# Editing a nanobody against a Prevotellaceae phosphoribosyltransferase domain-containing protein

The target is a phosphoribosyltransferase domain-containing protein from Prevotellaceae.

Target sequence: MKVMAEYTTIITNWKHLKNGLPYKWIVDYASYNAYGNFKLSAEDWEKRDYIVNFKGNSELTTEIDHQQALKKAISDITTLIKETFSDAANQLTLVCIPASTRANTKRRFEEFSKEVCEKTGMANAYPLISWTTKTNPDDGEEEDEYAFDFEAIKGKDILLFDDIIASGSSVCKFADKLKEEGANVIAAIALGKKL

Starting nanobody (VHH), numbered sequentially along the chain: QLQLVESGGGLVQAGGSLRLSCTASGSFILMGWFRQGPGKEREFVASIISRDGVTYYADSVKGRFTISRDNAKNTLYLQMNSLKSEDTAVYYCAALSYGSGGGLEEHWGKGTRVTVSS

In silico complex, binder last:
């Protein structure tokens, strides 16, 4: 296939997840045993803060902190996409992997995906995510559930995004689901890699 | 000037409990507890990351000790349960902050003594 062969030529020297998917990240998220944390450098702590502030739901993260991390993430990821794919980026669709809640997904990915796609020419899959919030009538607890319009993604060339990759299991599962639904998943990118 | 002041140490029977406190002046990236037993090197006990609240424990205390922090009071706690004679040590509060020169600064308290009688 022309598209897969071209992307294989473009994406060289990237690491690979267990399912063979190429992936890349911006910062190392160093997190060792507790004594090791006392040995982390100021730069290591700044990289950790970047990820936490991008997520935006930490008790100590202010809205200003979140907005600064969001702006930096848009810049860093846009740069990575343009340096990697150049003009071919306009053939890709960006898919941000939803967080566990509607609020966290919106906080992290709504503006991020809009800005990155505008700057790269990529199609934006954020609108393909829809949410249902159900209240359990027995105890009143709320639970967010999302649905993804897989029919709209069929036949598309996908670049996956997540804020952090640890073992890579969740990214692999989401990528495999997209492939099952008929999408062509090219690579994954993240802000951080948990060591 | 950042200061760490420990309290709550004392004598307790094996199987008992104690709660240590560390009152801090200033903001820290990471806070934790170390201990030094008689004739031993100082060893890590527990830590908590200020921004996200993630905790870490030495294997020897996991399941028995709980670290926590009250951000409003800027106070670090160590709840020590099911104490053993090998927990006898001077316990030190420790913290990391960003320094004025762009690096990190280590801060240490003077310690509080815990003695566990058999």
């Amino acid at each position: 296939m022309k598209v897969m062969a071209e992307y294989t030529t473009i994406i060289t020297n990237w690491k690979h997840l267990k399912n063979g998917l190429p992936y890349k990240w911006i910062v190392d998220y160093a997190s060792y045993n507790a004594y090791g944390n006392f040995k982390l450098s100021a730069e290591d702590w700044e990289k950790r803060d970047y990820i936490v502030n991008f997520k935006g739901n930490s008790e100590l993260t202010t809205e200003i902190d979140h907005q600064q991390a969001l702006k930096k993430a848009i810049s860093d990821i846009t740069t990575l996409i343009k340096e990697t794919f150049s003009d071919a980026a306009n053939q890709l669709t960006l898919v941000c992997i939803p967080a566990s809640t509607r609020a966290n997904t919106k906080r992290r990915f709504e503006e991020f995906s809009k800005e990155v796609c505008e700057k790269t020419g990529m199609a934006n899959a954020y609108p393909l995510i829809s949410w249902t919030t159900k209240t359990n009538p027995d105890d009143g607890e709320e639970e967010d559930e999302y649905a993804f319009d897989f029919e709209a993604i069929k036949g598309k060339d996908i670049l996956l995004f997540d804020d952090i990759i640890a073992s890579g299991s969740s990214v692999c599962k989401f990528a495999d689901k997209l492939k099952e639904e008929g999408a062509n998943v090219i690579a994954a990118i993240a802000l951080g890699k948990k060591l | 000037q950042l200061q760490l002041v420990e309290s709550g140490g004392g004598l307790v029977q094996a199987g008992g409990s104690l709660r240590l406190s560390c009152t801090a002046s200033g903001s820290f990236i990471l806070m934790g507890w170390f201990r030094q037993g008689p004739g031993k090197e100082r060893e890590f006990v527990a830590s908590i990351i200020s921004r996200d609240g993630v905790t870490y424990y030495a294997d020897s205390v996991k399941g028995r000790f709980t670290i926590s922090r009250d951000n409003a009071k800027n106070t670090l706690y160590l709840q020590m349960n099911s104490l053993k004679s090998e927990d006898t040590a001077v316990y030190y509060c420790a913290a990391l902050s960003y320094g004025s020169g762009g690096g990190l600064e280590e801060h240490w308290g003077k310690g509080t003594r815990v003695t566990v009688s058999s």

All structures and binding outcomes here are computed predictions, not measurements.

## Round 1: D to Q at 52, Y to N at 56, Y to V at 98

The binder takes D to Q at position 52, Y to N at position 56 and Y to V at position 98, and predicted binding is weaker than for the start. Originally, binder Y56 hydrogen-bonds to target S31 and rests on N37, while binder Y98 lies against target A42 and W45 and hydrogen-bonds to D49. Binder D52 makes little contact. Losing both aromatic rings is a plausible cause, but the variant cannot be placed reliably.

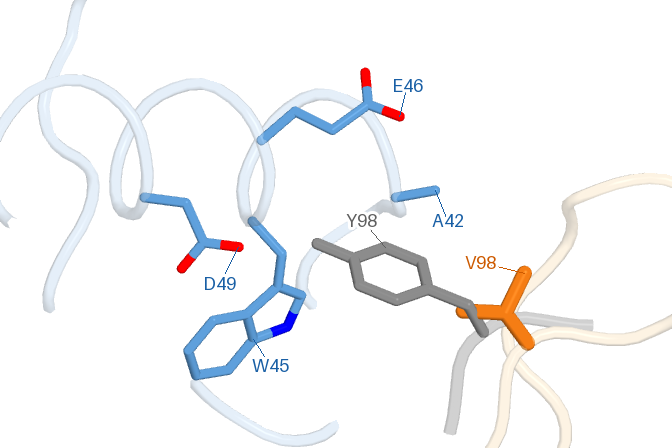
Y to V at position 98, overlaid on the earlier pose, with the old side chain gray, the new one orange and target A42, W45, E46 and D49 blue. Dashes in these pictures mark polar contacts in a single prediction; only those that persist from model to model count as bonds in the text.

## Round 2: L to M at 30, R to H at 51, Y to K at 98

Combining L to M at position 30, R to H at position 51 and Y to K at position 98 is computed to be unfavorable. In the start, binder L30 sits against target N37, F38 and W45, and binder R51 forms salt bridges with target D49 and D65. With binder Y98 also replaced, three contact points change at once. No dependable pose emerges, and the blame cannot be divided.

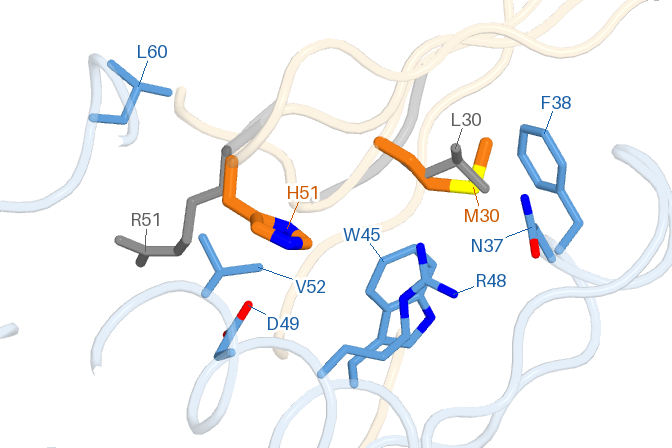
R to H at position 51 and L to M at position 30, overlaid on the earlier pose near target F38, W45 and D49.

## Round 3: R to H at 51

On its own, R to H at position 51 weakens predicted binding. Besides its salt bridges, binder R51 touches target V52, hydrogen-bonds to N53 and has a backbone hydrogen bond with S58. Histidine is shorter and mostly uncharged, so it probably cannot reproduce that network, though its placement is uncertain.

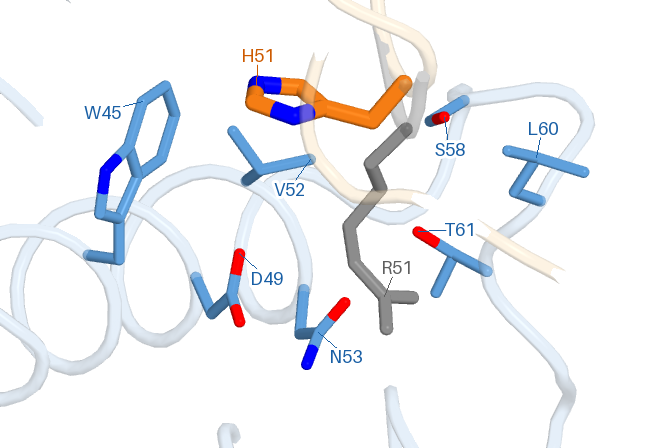
R to H at position 51, among target D49, V52, N53 and S58.

## Round 4: I to Q at 29, Y to F at 56

Predicted binding is weaker with I to Q at position 29 and Y to F at position 56. Glutamine puts a polar amide where binder I29 meets target W45, and phenylalanine lacks the hydroxyl that binder Y56 can offer target S31. Either could matter, and there is no trustworthy complex to inspect.

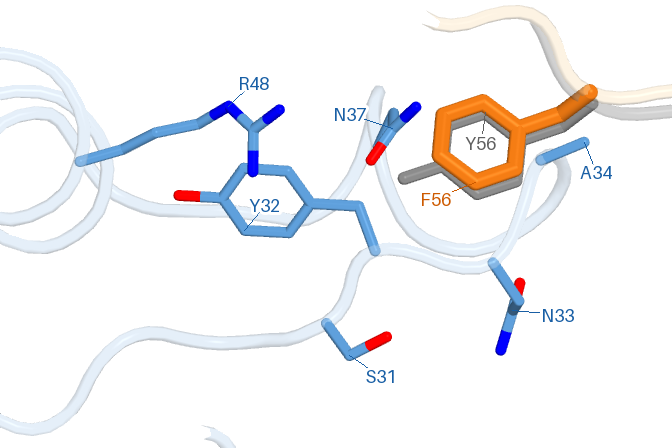
Y to F at position 56, near target S31, Y32 and N37.

## Round 5: L to R at 104

L to R at position 104 is computed to be unfavorable. Binder L104 lies against target S41, A42 and W45, at the start of a helix. The variant's binding mode is unresolved, but a long, charged side chain seems a poor match for this uncharged patch.

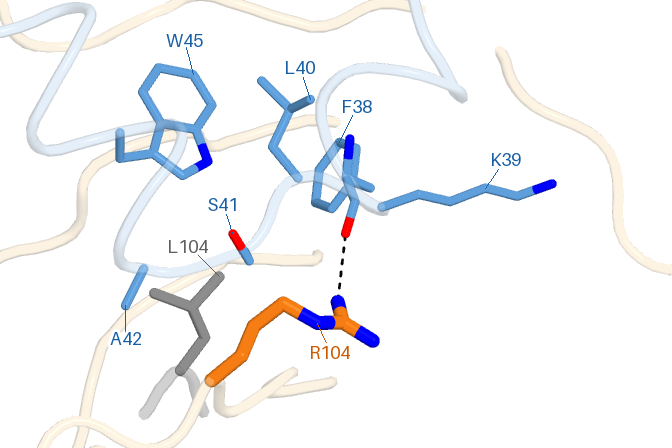
L to R at position 104, beside target S41, A42 and W45.

## Round 6: L to F at 104

With L to F at position 104, predicted binding is again weaker, and no convincing pose is found. Phenylalanine keeps the hydrophobic character of leucine, so together with the arginine result this suggests that extra bulk is unwelcome beside target S41 and A42.

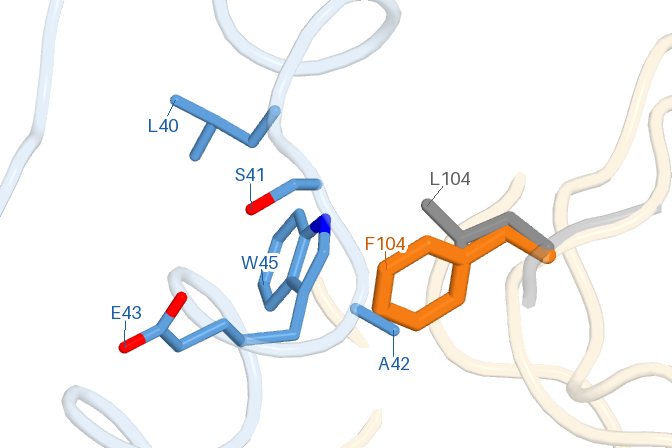
L to F at position 104, overlaid on the earlier pose near target S41, A42 and W45.

## Round 7: S to G at 50

S to G at position 50 gives weaker predicted binding. Binder S50 only grazes target L60, so its contacts do not explain the result. Glycine may loosen the loop carrying binder R51, but the variant's pose is too uncertain to tell.

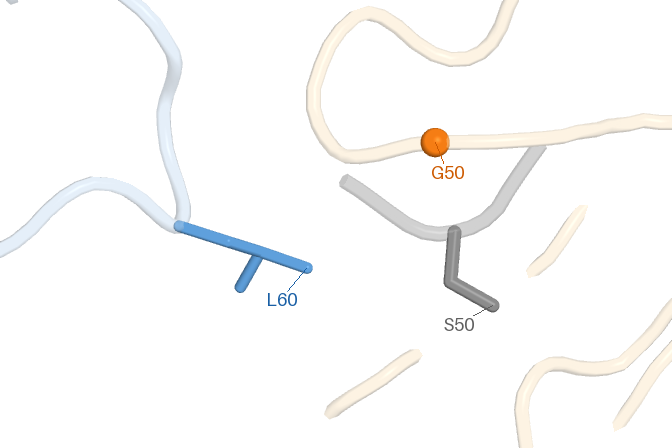
S to G at position 50, overlaid on the earlier pose beside target L60.

## Round 8: R to G at 51

The edit R to G at position 51 is computed to be unfavorable, leaving the start as the current lead. Glycine removes the side chain that reaches target D49, V52, N53 and D65 and offers no packing in return. That probably explains why the variant has no well-defined pose.

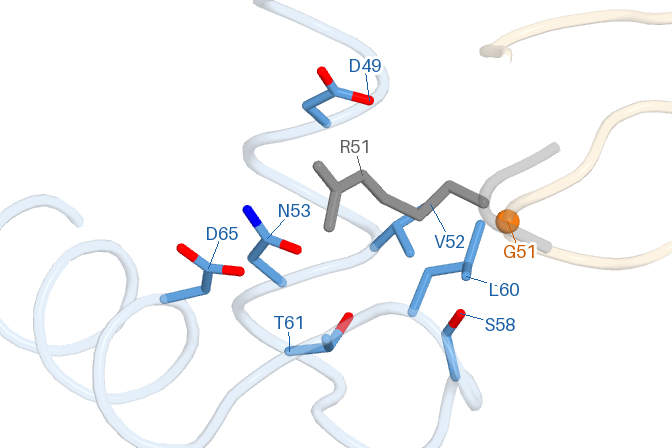
R to G at position 51, with target D49, V52, N53 and D65.

## Round 9: I to V at 49, R to L at 51

With I to V at position 49 and R to L at position 51, predicted binding is far stronger, and this variant becomes the current lead. Binder V49 keeps the contact with target W45. Binder L51 gives up the salt bridges and the bond to target N53, lying instead against D49, V52 and L60 while keeping the backbone bond with S58.

Nearby, binder D52 gains a hydrogen bond to target Y29 and packing against V52, and binder Y56 reaches target Y32, although binder A94 leaves target F38. A hydrophobic fit at target V52 and L60 may be worth more than salt bridges, which carry a cost in shedding water. Neither edit is tested alone, however.

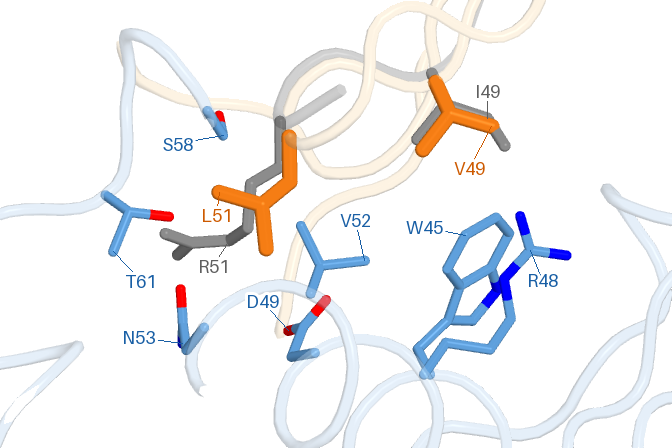
R to L at position 51 and I to V at position 49, near target W45, D49, V52 and S58.

## Round 10: V to H at 49

V to H at position 49 weakens predicted binding relative to the current lead. Binder H49 still touches target W45, but binder F44 loses target A34 and binder Y56 loses target Y32. New contacts, from binder A94 to target F38 and binder Y98 to the backbone of target E46, apparently do not compensate. The larger, more polar ring may shift how the binder sits.

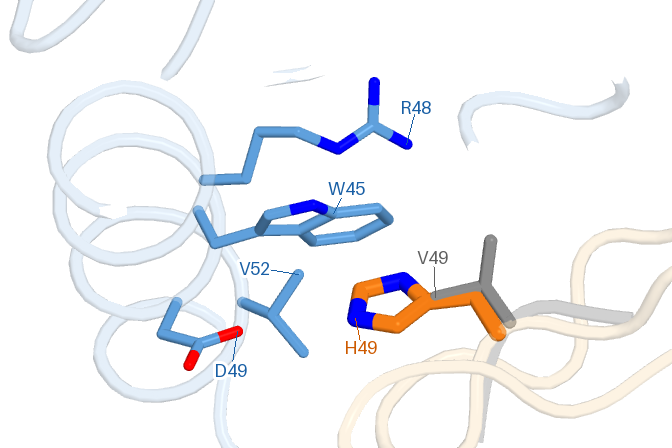
V to H at position 49, near target W45, R48, D49 and V52.

## Round 11: L to I at 51

Predicted binding is about unchanged by L to I at position 51, so leucine stays. Binder I51 still meets target V52 and L60, without the D49 contact or the S58 backbone bond. Binder F44, S47 and Y56 pick up target G36, while contacts with target Y32, A34 and Y35 drop away. Aliphatic packing against target V52 and L60 looks like the important shared feature.

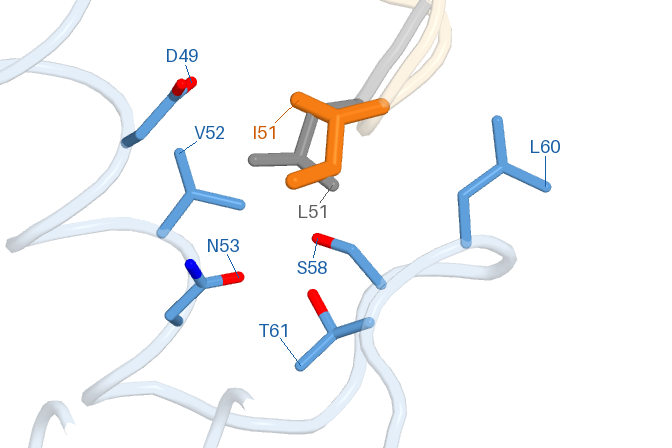
L to I at position 51, with target D49, V52, S58 and L60.

## Round 12: L to T at 51

L to T at position 51 is computed to be strongly unfavorable. Threonine branches like isoleucine but is smaller and carries a hydroxyl, so it probably covers target V52 and L60 poorly. No reliable pose is available to confirm this.

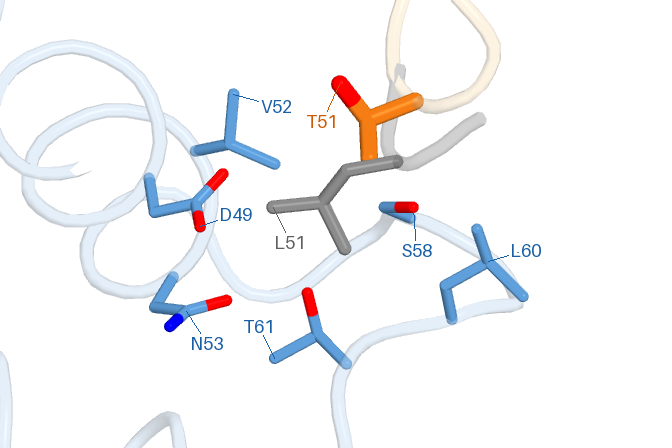
L to T at position 51, near target D49, V52 and L60.

## Round 13: F to Y at 28, L to P at 30

Pairing F to Y at position 28 with L to P at position 30 makes predicted binding far weaker. Neither residue at binder position 28 holds a steady contact. Binder P30 keeps target F38 and W45 but loses N37; binder Y98 loses target A42, and binder A94 regains target F38. These shifts seem modest for such a drop, so proline's backbone restraint may contribute, though its effect is not isolated.

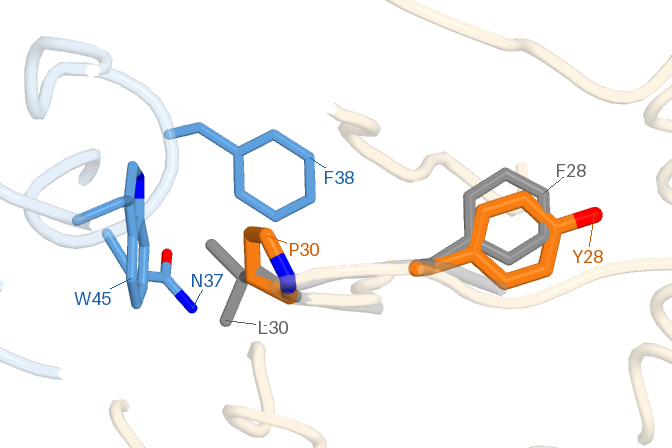
L to P at position 30 and F to Y at position 28, with target N37, F38 and W45.

## Round 14: L to G at 30

Predicted binding is much weaker after L to G at position 30. Where binder L30 covers target N37, F38 and W45, glycine only brushes F38. Binder L96 and L104 now meet target W45, but binder F34 loses target Y35 and binder Y56 loses a hydrogen bond to target N37. The target's aromatic patch appears to need a substantial hydrophobic side chain here.

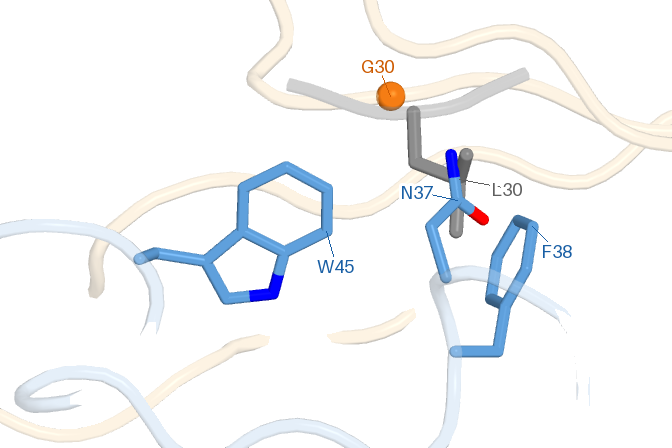
L to G at position 30, beside target N37, F38 and W45.

## Round 15: L to T at 104

L to T at position 104 is computed to be favorable and is carried into the current lead. Binder L104 touches target S41 and A42, whereas T104 touches only A42. Meanwhile, binder A94 gains target F38 and binder L96 gains target W45. A smaller residue may let these positions settle against the aromatics, which fits the results for the bulkier arginine and phenylalanine.

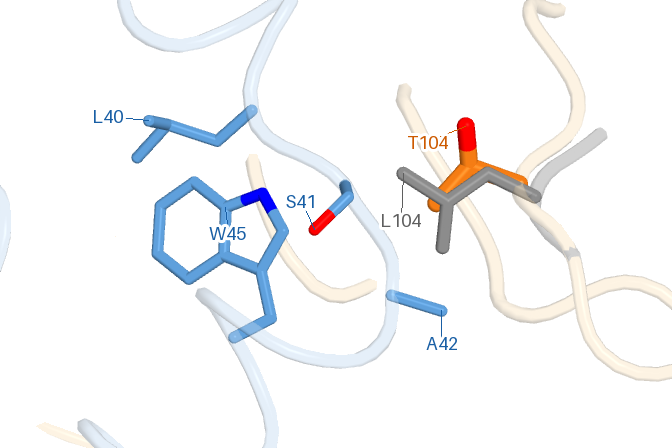
L to T at position 104, near target S41, A42 and W45.

## Round 16: L to Y at 51

L to Y at position 51 leaves predicted binding far weaker. The variant cannot be positioned with confidence, but a large, rigid ring with a polar tip probably does not fit where leucine nestles against target D49, V52 and L60.

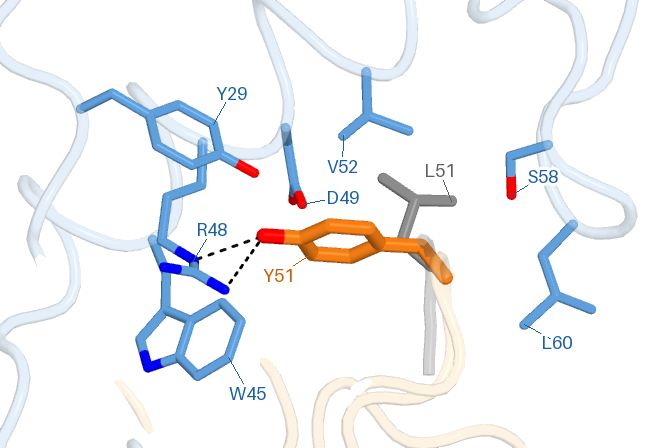
L to Y at position 51, among target Y29, D49, V52 and L60.

## Round 17: D to S at 52, G to Y at 102

Together, D to S at position 52 and G to Y at position 102 are computed to be highly unfavorable. Binder S52 loses aspartate's hydrogen bond to target Y29 and hardly reaches V52. Binder Y102 only skims target A42, where glycine has no steady contact, and binder Y56 gains target N33. The cost could come from the lost bond, from replacing a flexible loop glycine, or both.

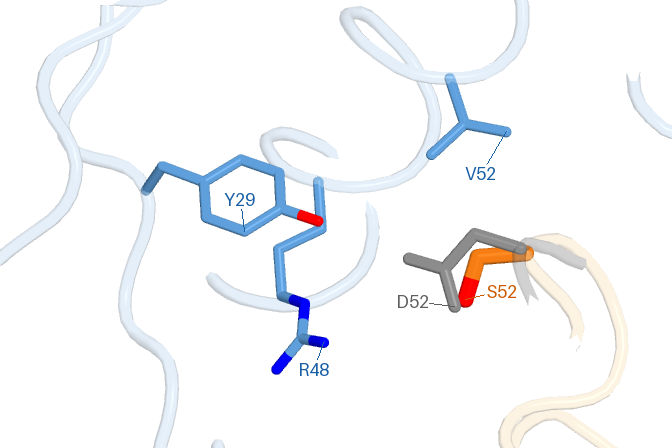
D to S at position 52, with target Y29, R48 and V52.

## Round 18: L to I at 30, S to R at 50, Y to D at 56

Predicted binding is stronger with L to I at position 30, S to R at position 50 and Y to D at position 56, and all three join the current lead. Binder I30 keeps target F38 and W45 but releases N37. Binder R50 lies against target L60, which serine scarcely reaches, probably using its long aliphatic stem.

Binder D56 trades tyrosine's contacts with target S31 and N37 for a hydrogen bond to the backbone of target A34, and binder A94 loses target F38. No single edit can be credited, but the N37 contacts appear dispensable in this combination.

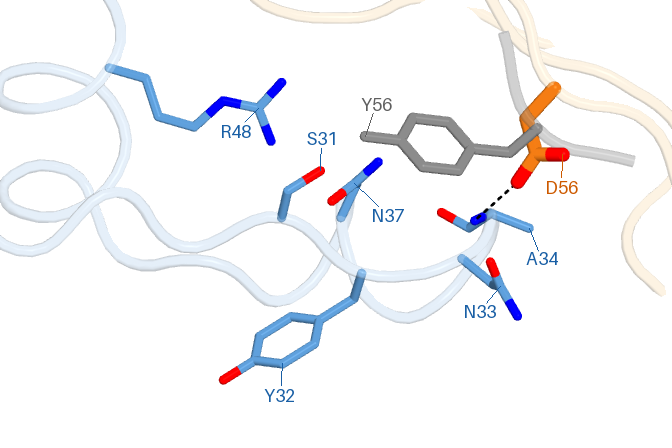
Y to D at position 56, near target S31, A34 and N37.

## The best design and what the predictions favor

The round 18 design ranks best, with predicted binding far stronger than the start and a confidently modelled interface. It differs from the start in carrying I30, V49, R50, L51, D56 and T104.

Final sequence: QLQLVESGGGLVQAGGSLRLSCTASGSFIIMGWFRQGPGKEREFVASIVRLDGVTDYADSVKGRFTISRDNAKNTLYLQMNSLKSEDTAVYYCAALSYGSGGGTEEHWGKGTRVTVSS

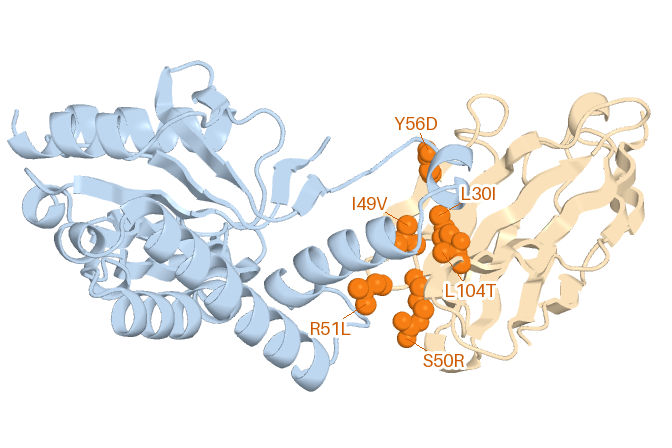
The whole final complex, with the target pale blue, the binder pale orange and the side chains that differ from the start as orange spheres.

The predictions favor hydrophobic cover over two target patches. The first is the aromatic pair F38 and W45, met by binder I29, I30, F34, S47, V49, L96 and Y98. Leucine or isoleucine suits binder position 30, and a compact aliphatic residue suits 49. Every lead keeps binder Y98, which also hydrogen-bonds to target D49. Beside target A42, binder position 104 does best with the smaller threonine.

The second patch is target V52 and L60, where binder position 51 favors leucine or isoleucine. Binder R50, D52 and N71 add packing around it. Hydrogen bonds from binder N71 to target E59 and from binder D56 to the backbone of target A34 supply polar support.

On the binder, the predictions argue against glycine at 30, 50 or 51, histidine at 49, rings or threonine at 51, and bulky residues at 104. Proline at 30 and replacements of I29, D52 or Y98 also deserve caution, although they appear only alongside other edits.